Minibinder variants against tRNA-Val4

Target, a Bacillota protein annotated as tRNA-Val4 (possibly one domain of it): MKYYYEFNKDRLGNTRIVLPEKLSLFADFIEDISTVDEVDEYIGYIQNVINSRYIDFEITLNATSVIIKKEVTIVEHHYRIEEPHNSTMETEEFLKMLFLWRENC

Starting binder, 91 residues: SPKIIFFGGGPIGEGRRRKIEADAKRAQEIVLRDLAEMGIEVGDAQKEAIKAMLRELAYKFTRKAMSEIVDKIHEAKSVEEVFEILRKALQ

Computed backbone of the complex, before any changes:
């Protein structure tokens, strides 16, 4: 993966992923995924967009959403007051982050 | 025209709701245990109010933000401070 990352745990035992500041909104989405089965489901959706089975795909959680396009993925926060409310990254790199999360969640 | 598949309500949305409820329950258990260990007296009605507020927050906040709220509560000196923290988070 071309972005720096680290894993640690908070006091409640929840795994955190530390990403560069410009990608911190993606960390918020990823950290809400709690099981390997859920990660694998999302990986499947991303792979279907990459192989053009889907043009786009949206995954909506309680506080965040991602809109997955073939080359770029957009994360959005639903209730965030501070800017930015959204961010983008390469879909292929987002997929790599989910593979990493799968091994650490 | 292109097709868009949205991941939302129905059986998948039900699964997400169950996960949020489990997160809420865990936060409720940790907070009430923490307050008891800290020697902060909490009446039965106050316990139910705290649990309801934490559940509402679990639906609006990321797990990170919930952990931050639980950490703030761990630093409270009184049940009044706990309610102040929760009210601010809910506004």
């Amino acid at each position: 993966m071309k972005y720096y990352y680290e894993f640690n745990k908070d006091r409640l035992g929840n795994t955190r992923i530390v990403l560069p500041e410009k990608l911190s909104l993606f960390a918020d989405f990823i950290e809400d995924i709690s099981t390997v089965d859920e990660v694998d489901e999302y990986i499947g959706y991303i792979q279907n967009v990459i192989n053009s089975r889907y043009i786009d795909f949206e995954i909506t959680l309680n506080a965040t959403s991602v809109i997955i396009k073939k080359e770029v993925t957009i994360v959005e926060h639903h209730y965030r007051i501070e800017e930015p409310h959204n961010s983008t990254m390469e879909t292929e790199e987002f997929l790599k982050m989910l593979f990493l999360w799968r091994e650490n969640c | 025209s292109p097709k868009i598949i949205f991941f939302g309500g129905g059986p998948i949305g039900e699964g997400r709701r169950r996960k949020i409820e489990a997160d809420a329950k865990r936060a409720q258990e940790i907070v009430l245990r923490d307050l008891a260990e800290m020697g902060i007296e909490v009446g039965d009605a106050q316990k139910e109010a705290i649990k309801a507020m934490l559940r509402e927050l679990a639906y609006k906040f990321t797990r990170k933000a919930m952990s931050e709220i639980v950490d703030k509560i761990h630093e409270a000196k009184s049940v009044e401070e706990v309610f102040e923290i929760l009210r601010k988070a809910l506004q």

The target site included a strand from Phe57 to Thr60, the adjoining loop at Leu61 and Asn62, helices bearing Asp28, Asp32, Glu38 and Glu41, and a stretch from Asp10 to Arg16. All structures and outcomes were computed, and none was measured.

1. The first trial put alanine in place of Ile20, phenylalanine in place of Tyr59 and lysine in place of Arg63. Ile20 and Tyr59 had contacted target Asn62, and Arg63 target Asn14 and Asp32. The variant ranked lower than the start. Its pose was too uncertain to show why.

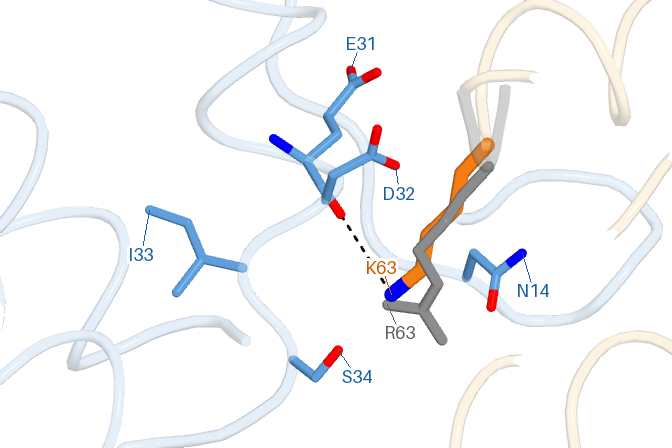
Lysine in place of Arg63 near target Asn14 and Asp32, with the old side chain gray, the new orange and target residues blue. Only one of the repeated predictions is pictured each time, with dashes for its possible hydrogen bonds; the discussion ignores those that don't recur across predictions.

2. Aspartate went in place of Ile5, a strand residue that had only grazed target Asp56, Phe57 and Glu58. Predicted affinity increased, making this the current lead. Asp5 rested against target Thr60, and binder Phe6 reached target Asn62, suggesting that a short polar side chain let the strand settle better.

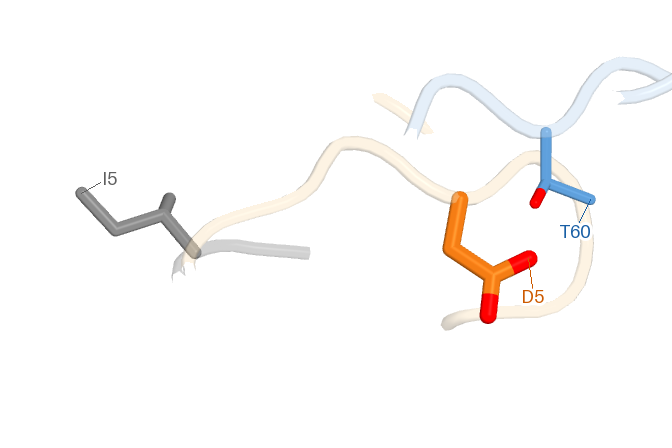
Aspartate in place of Ile5 beside target Thr60, with the old binder laid onto the new pose.

3. Isoleucine went in place of Pro2, and tyrosine in place of both Lys3 and Phe6. The originals had lined the target from Tyr54 to Asn62. The design ranked far lower. Tyr6 hydrogen-bonded to target Glu41 but left Asn62, and binder Asp71 lost its salt bridge to target Arg11. No single swap could be blamed.

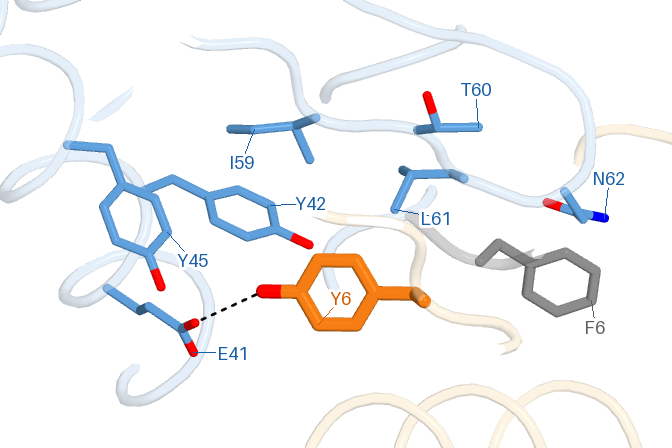
Tyrosine in place of Phe6, with target Glu41, Tyr42 and Leu61.

4. This trial combined isoleucine in place of Phe6, lysine in place of Arg16 and methionine in place of Thr62. On the target, these had respectively contacted Thr60 through Asn62, paired with Glu38 and brushed the surface around Asp28. Predicted affinity decreased sharply, and no reliable pose emerged to explain it.

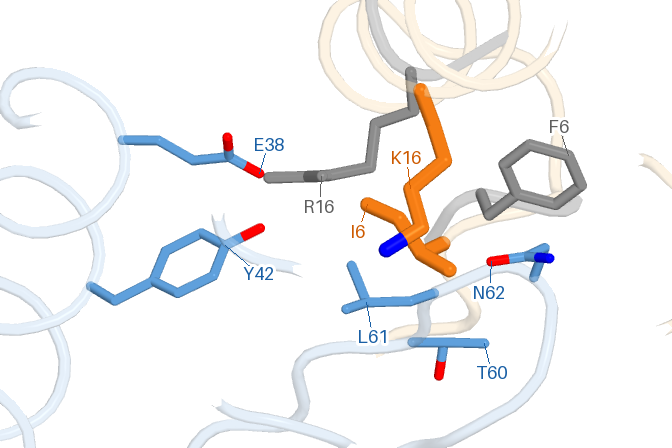
Lysine in place of Arg16 and isoleucine in place of Phe6, laid onto the earlier pose near target Glu38 and Leu61.

5. Histidine was tried in place of Asp5, which lay against target Thr60. The swap was expected to hurt. His5 kept that contact, so aspartate's advantage may have come from its size or charge.

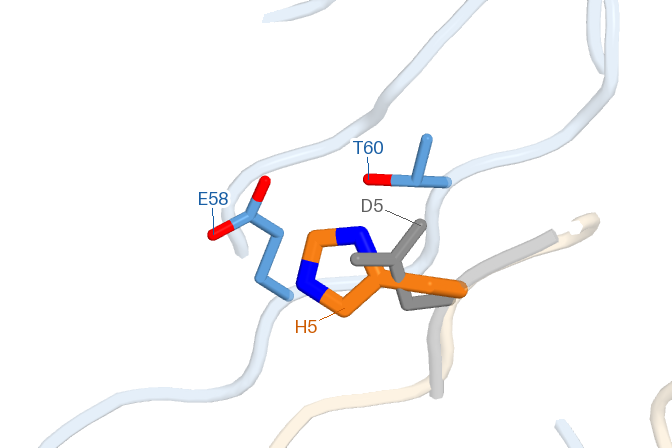
Histidine in place of Asp5, with target Glu58 and Thr60.

6. Serine went in place of Lys3, isoleucine in place of Phe7 and tyrosine in place of Arg26. Lys3 had touched target Glu58, Phe7 had met target Thr60, Asn62 and His78, and Arg26 had hydrogen-bonded to target Leu12 and Asn14. The variant ranked much lower. Ile7 found no stable partner and Tyr26 merely leaned on Leu12; either loss may have contributed.

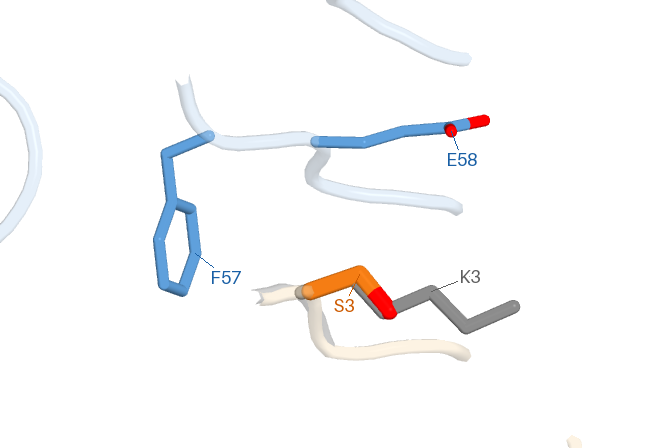
Serine in place of Lys3, with target Phe57 and Glu58.

7. In the third helix, histidine went in place of Lys64, which had rested against target Arg16. Predicted affinity increased greatly, and this became the current lead. His64 added hydrogen bonds to target Arg16 and Asp28, although binder Arg63 lost one to target Asn14. Histidine can both donate and accept hydrogen bonds, which probably suited these oppositely charged neighbours.

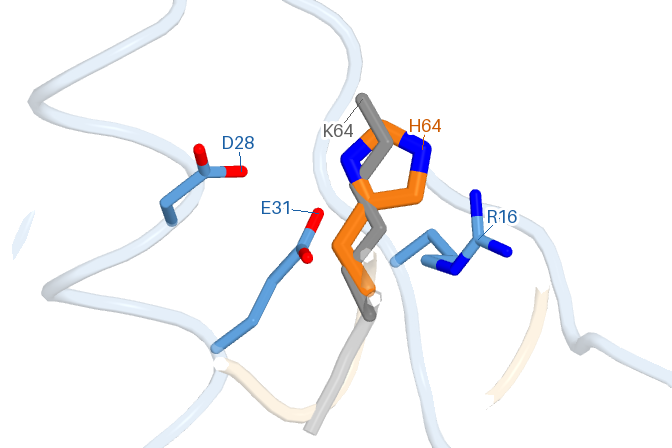
Histidine in place of Lys64, with target Arg16, Asp28 and Glu31.

8. Isoleucine went in place of Phe61, a loop residue whose backbone bonded to target Asn62. The ranking was essentially unchanged. That bond survived, suggesting that the aromatic ring was dispensable.

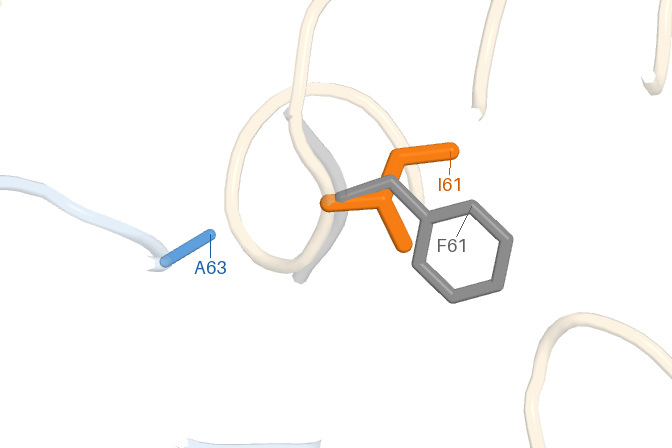
Isoleucine in place of Phe61, beside target Ala63.

9. The swaps were isoleucine in place of Phe6, glutamate in place of Arg63 and phenylalanine in place of His74. The old residues' target partners had included Leu61, Asp32 and Arg11, respectively. The design ranked far lower and could not be placed with confidence. Glutamate may have repelled Asp32, but Ile6 had also featured in the large drop of trial 4.

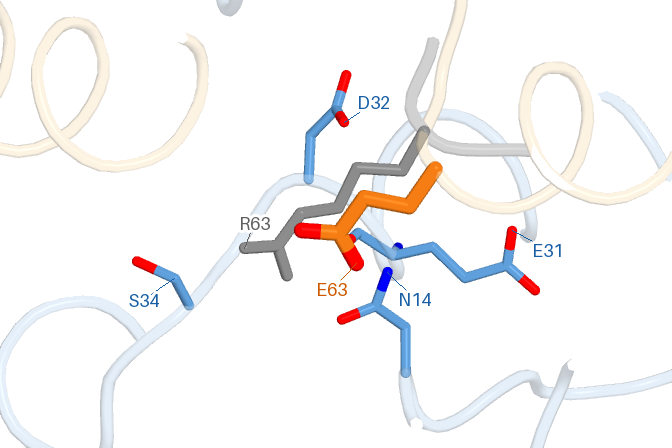
Glutamate in place of Arg63, with target Asn14, Glu31 and Asp32.

10. Valine went in place of Pro2, which had touched target Tyr54 and Phe57, and methionine in place of Lys3, which had touched target Glu58. Predicted affinity held about level. Those contacts persisted, and Val2 added a backbone bond to target Asp56 without evident benefit.

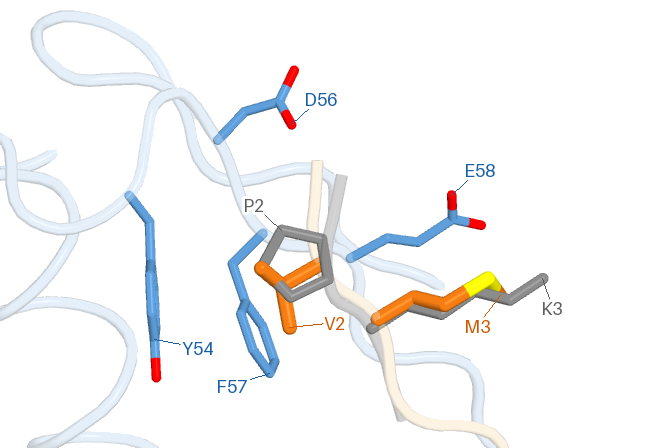
Valine in place of Pro2 and methionine in place of Lys3, with target Tyr54, Phe57 and Glu58.

11. The first helix received arginine in place of Gly15, which had no stable partner, and valine in place of Ile30, which had touched target Leu12. The pair ranked higher and was carried forward. Arg15 formed a salt bridge with target Glu41, while Val30 stayed on Leu12. The bridge may have offset losses elsewhere, including binder His64's bond to target Asp28, but neither swap was tested alone.

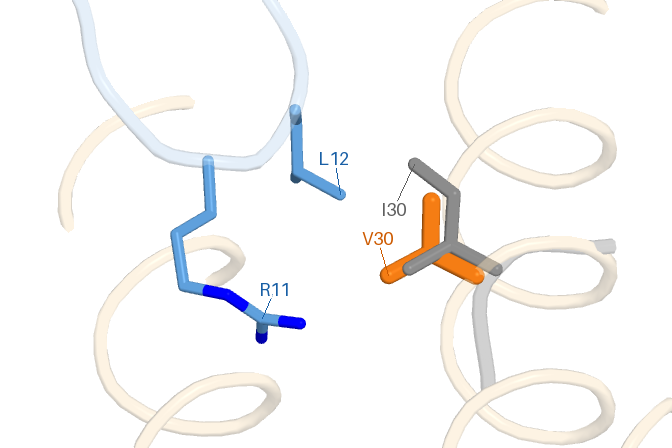
Valine in place of Ile30, with target Arg11 and Leu12.

12. Tryptophan went in place of His64, which lay against target Arg16, and isoleucine in place of Val70, which lay against target Leu12. A large decrease in predicted affinity followed. Both contacts remained, but binder Asp34, Phe61 and Arg63 lost links to target Arg11, Asn62 and Asn14, respectively. The added bulk perhaps shifted the third helix.

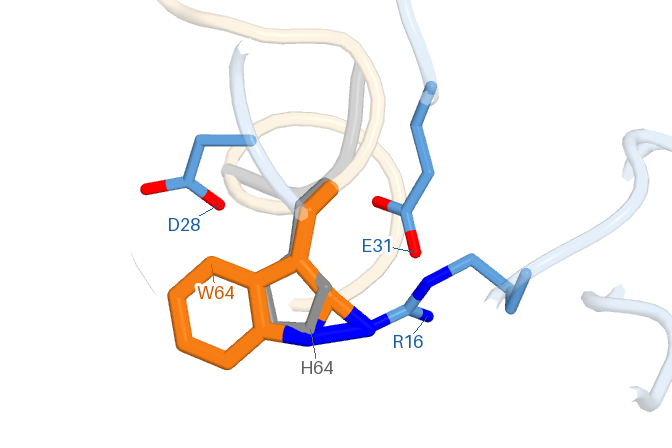
Tryptophan in place of His64, with target Arg16, Asp28 and Glu31.

13. Alanine went in place of Phe6, a loop residue touching target Leu61 and Asn62 and backbone-bonded to target Thr60. The ranking hardly moved. Ala6 kept the Leu61 contact and the backbone bond, so the ring apparently added little.

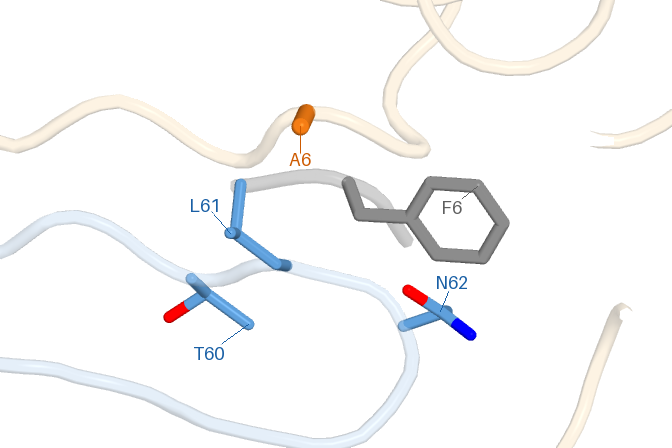
Alanine in place of Phe6, with target Thr60, Leu61 and Asn62.

14. This trial put tyrosine in place of Phe6, lysine in place of Arg26 and methionine in place of Ala58. Phe6 and Ala58 had contacted target Asn62, while Arg26 by then only skimmed target Arg11 and Leu12. The set was predicted to be roughly neutral. Contacts with Asn62 thinned, possibly balanced by gains such as a bond from binder Thr62 to target Asp28.

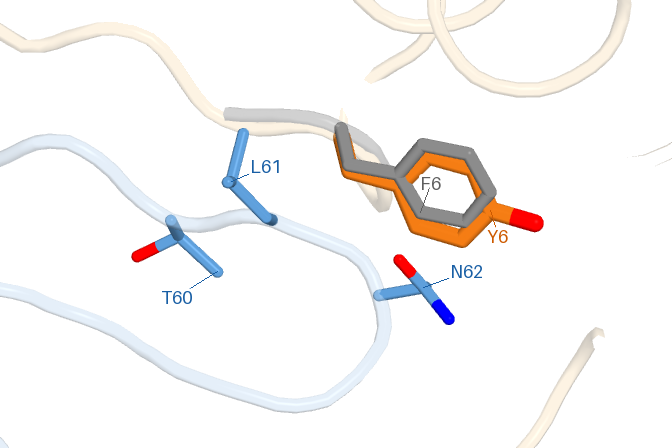
Tyrosine in place of Phe6, with target Thr60, Leu61 and Asn62.

15. Alanine went in place of Phe6, methionine in place of Phe7 and isoleucine in place of Phe61; all three loop residues had contacted target Asn62. The combination was expected to help and became the current lead. Ala6 held target Thr60 and Leu61, Met7 lay against Asn62, and Ile61 only grazed the target. These contacts did not explain the gain. Ala6 and Ile61 had each been neutral alone, hinting at Met7 or a joint effect.

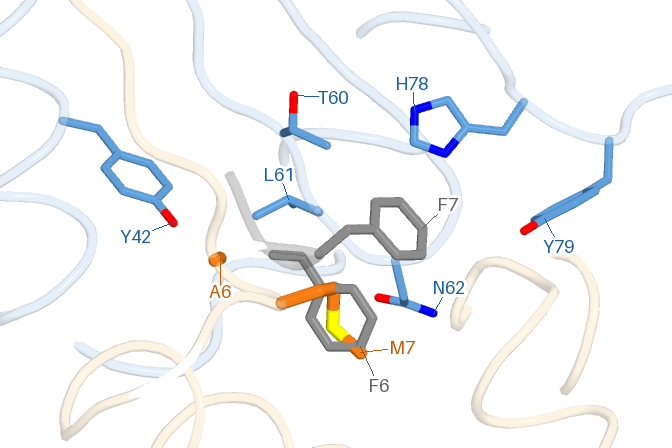
Methionine in place of Phe7 and alanine in place of Phe6, with target Thr60, Leu61 and Asn62.

16. Histidine went in place of Ala6, which had contacted target Thr60 and Leu61. Predicted affinity stayed about the same. His6 added hydrogen bonds to target Tyr42 and Thr60, perhaps only repaying the cost of taking polar groups out of water.

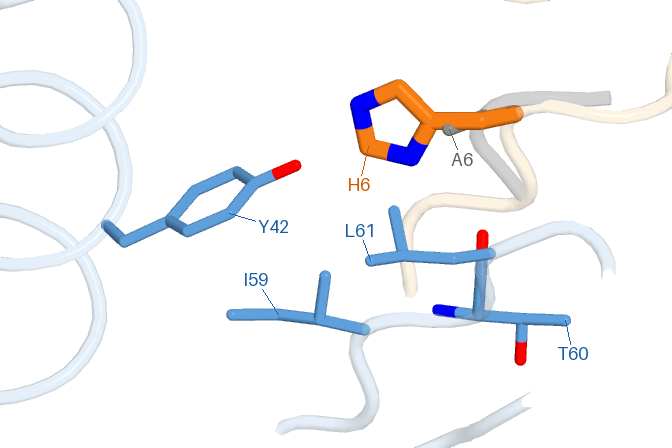
Histidine in place of Ala6, with target Tyr42, Thr60 and Leu61.

17. Glutamine was tried in place of Arg63, which had pressed against target Asn14 and Asp32 from the third helix. The variant ranked alongside the current lead. Gln63 retained only the backbone bond to Asp32, suggesting that a positive charge was unnecessary here.

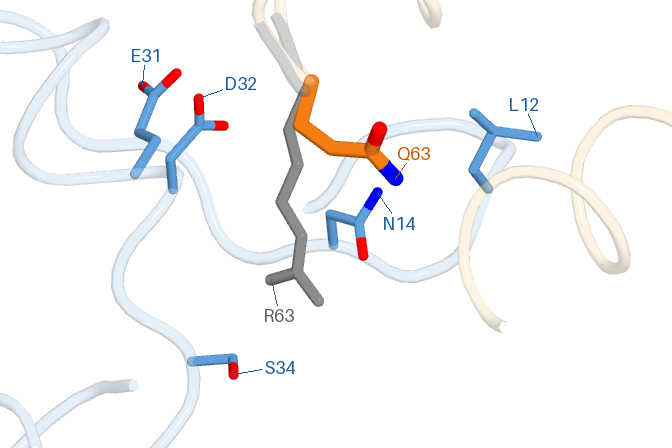
Glutamine in place of Arg63, with target Asn14 and Asp32.

18. Phenylalanine went in place of Tyr59, whose backbone bonded to target Asn62, and threonine in place of Ser78, which had no lasting target contact. Little changed in the ranking. Phe59 kept the bond, so the hydroxyl seemed unneeded, and a new salt bridge from binder Lys19 to target Glu38 brought no net gain.

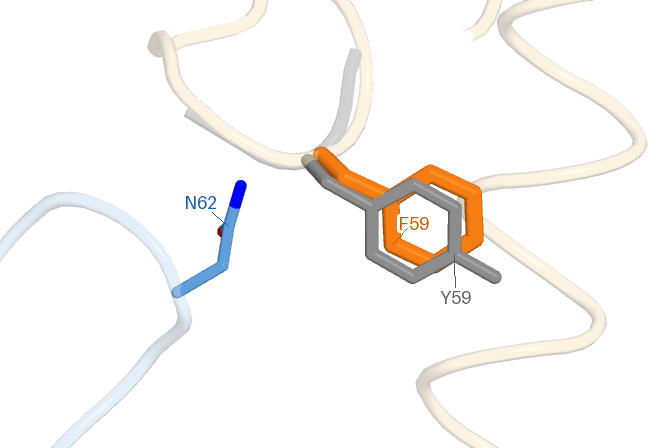
Phenylalanine in place of Tyr59, beside target Asn62.

The best design came from trial 15 and carried Asp5, Ala6, Met7, Arg15, Val30, Ile61 and His64. It ranked far higher than the start, with a confidently modelled interface.

Final binder: SPKIDAMGGGPIGERRRRKIEADAKRAQEVVLRDLAEMGIEVGDAQKEAIKAMLRELAYKITRHAMSEIVDKIHEAKSVEEVFEILRKALQ

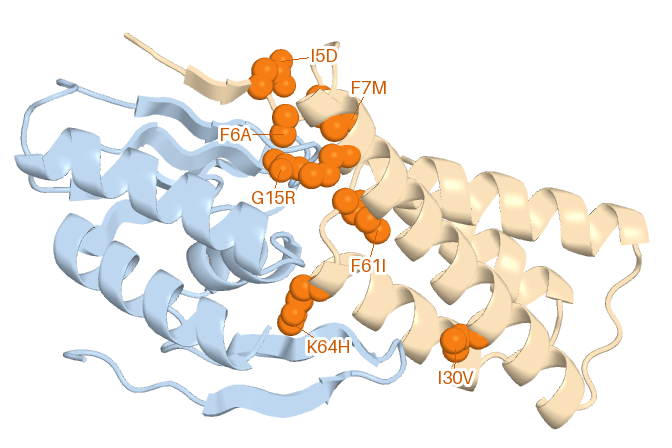
The final complex, with the target pale blue, the binder pale orange and side chains that differ from the start as orange spheres.

The predictions favored a binder that paired its backbone with target Glu58 and Thr60 through positions 2, 4 and 6, with aspartate preferred over isoleucine or histidine at 5. The clearest single gain came from histidine at 64, facing target Arg16. The best model also set arginines at 15 and 16 against target Glu41 and Glu38, aspartates at 34 and 71 against target Arg11, valines at 30 and 70 against target Leu12, and nonpolar side chains at 7 and 20 against target Asn62, though these were not tested singly. Binder positions 6 and 61 needed no aromatic ring, and extra hydrogen bonds did not reliably raise the ranking. On the evidence of combined swaps only, the predictions favored avoiding isoleucine at 6 or 7, glutamate at 63 and added bulk at 64 and 70.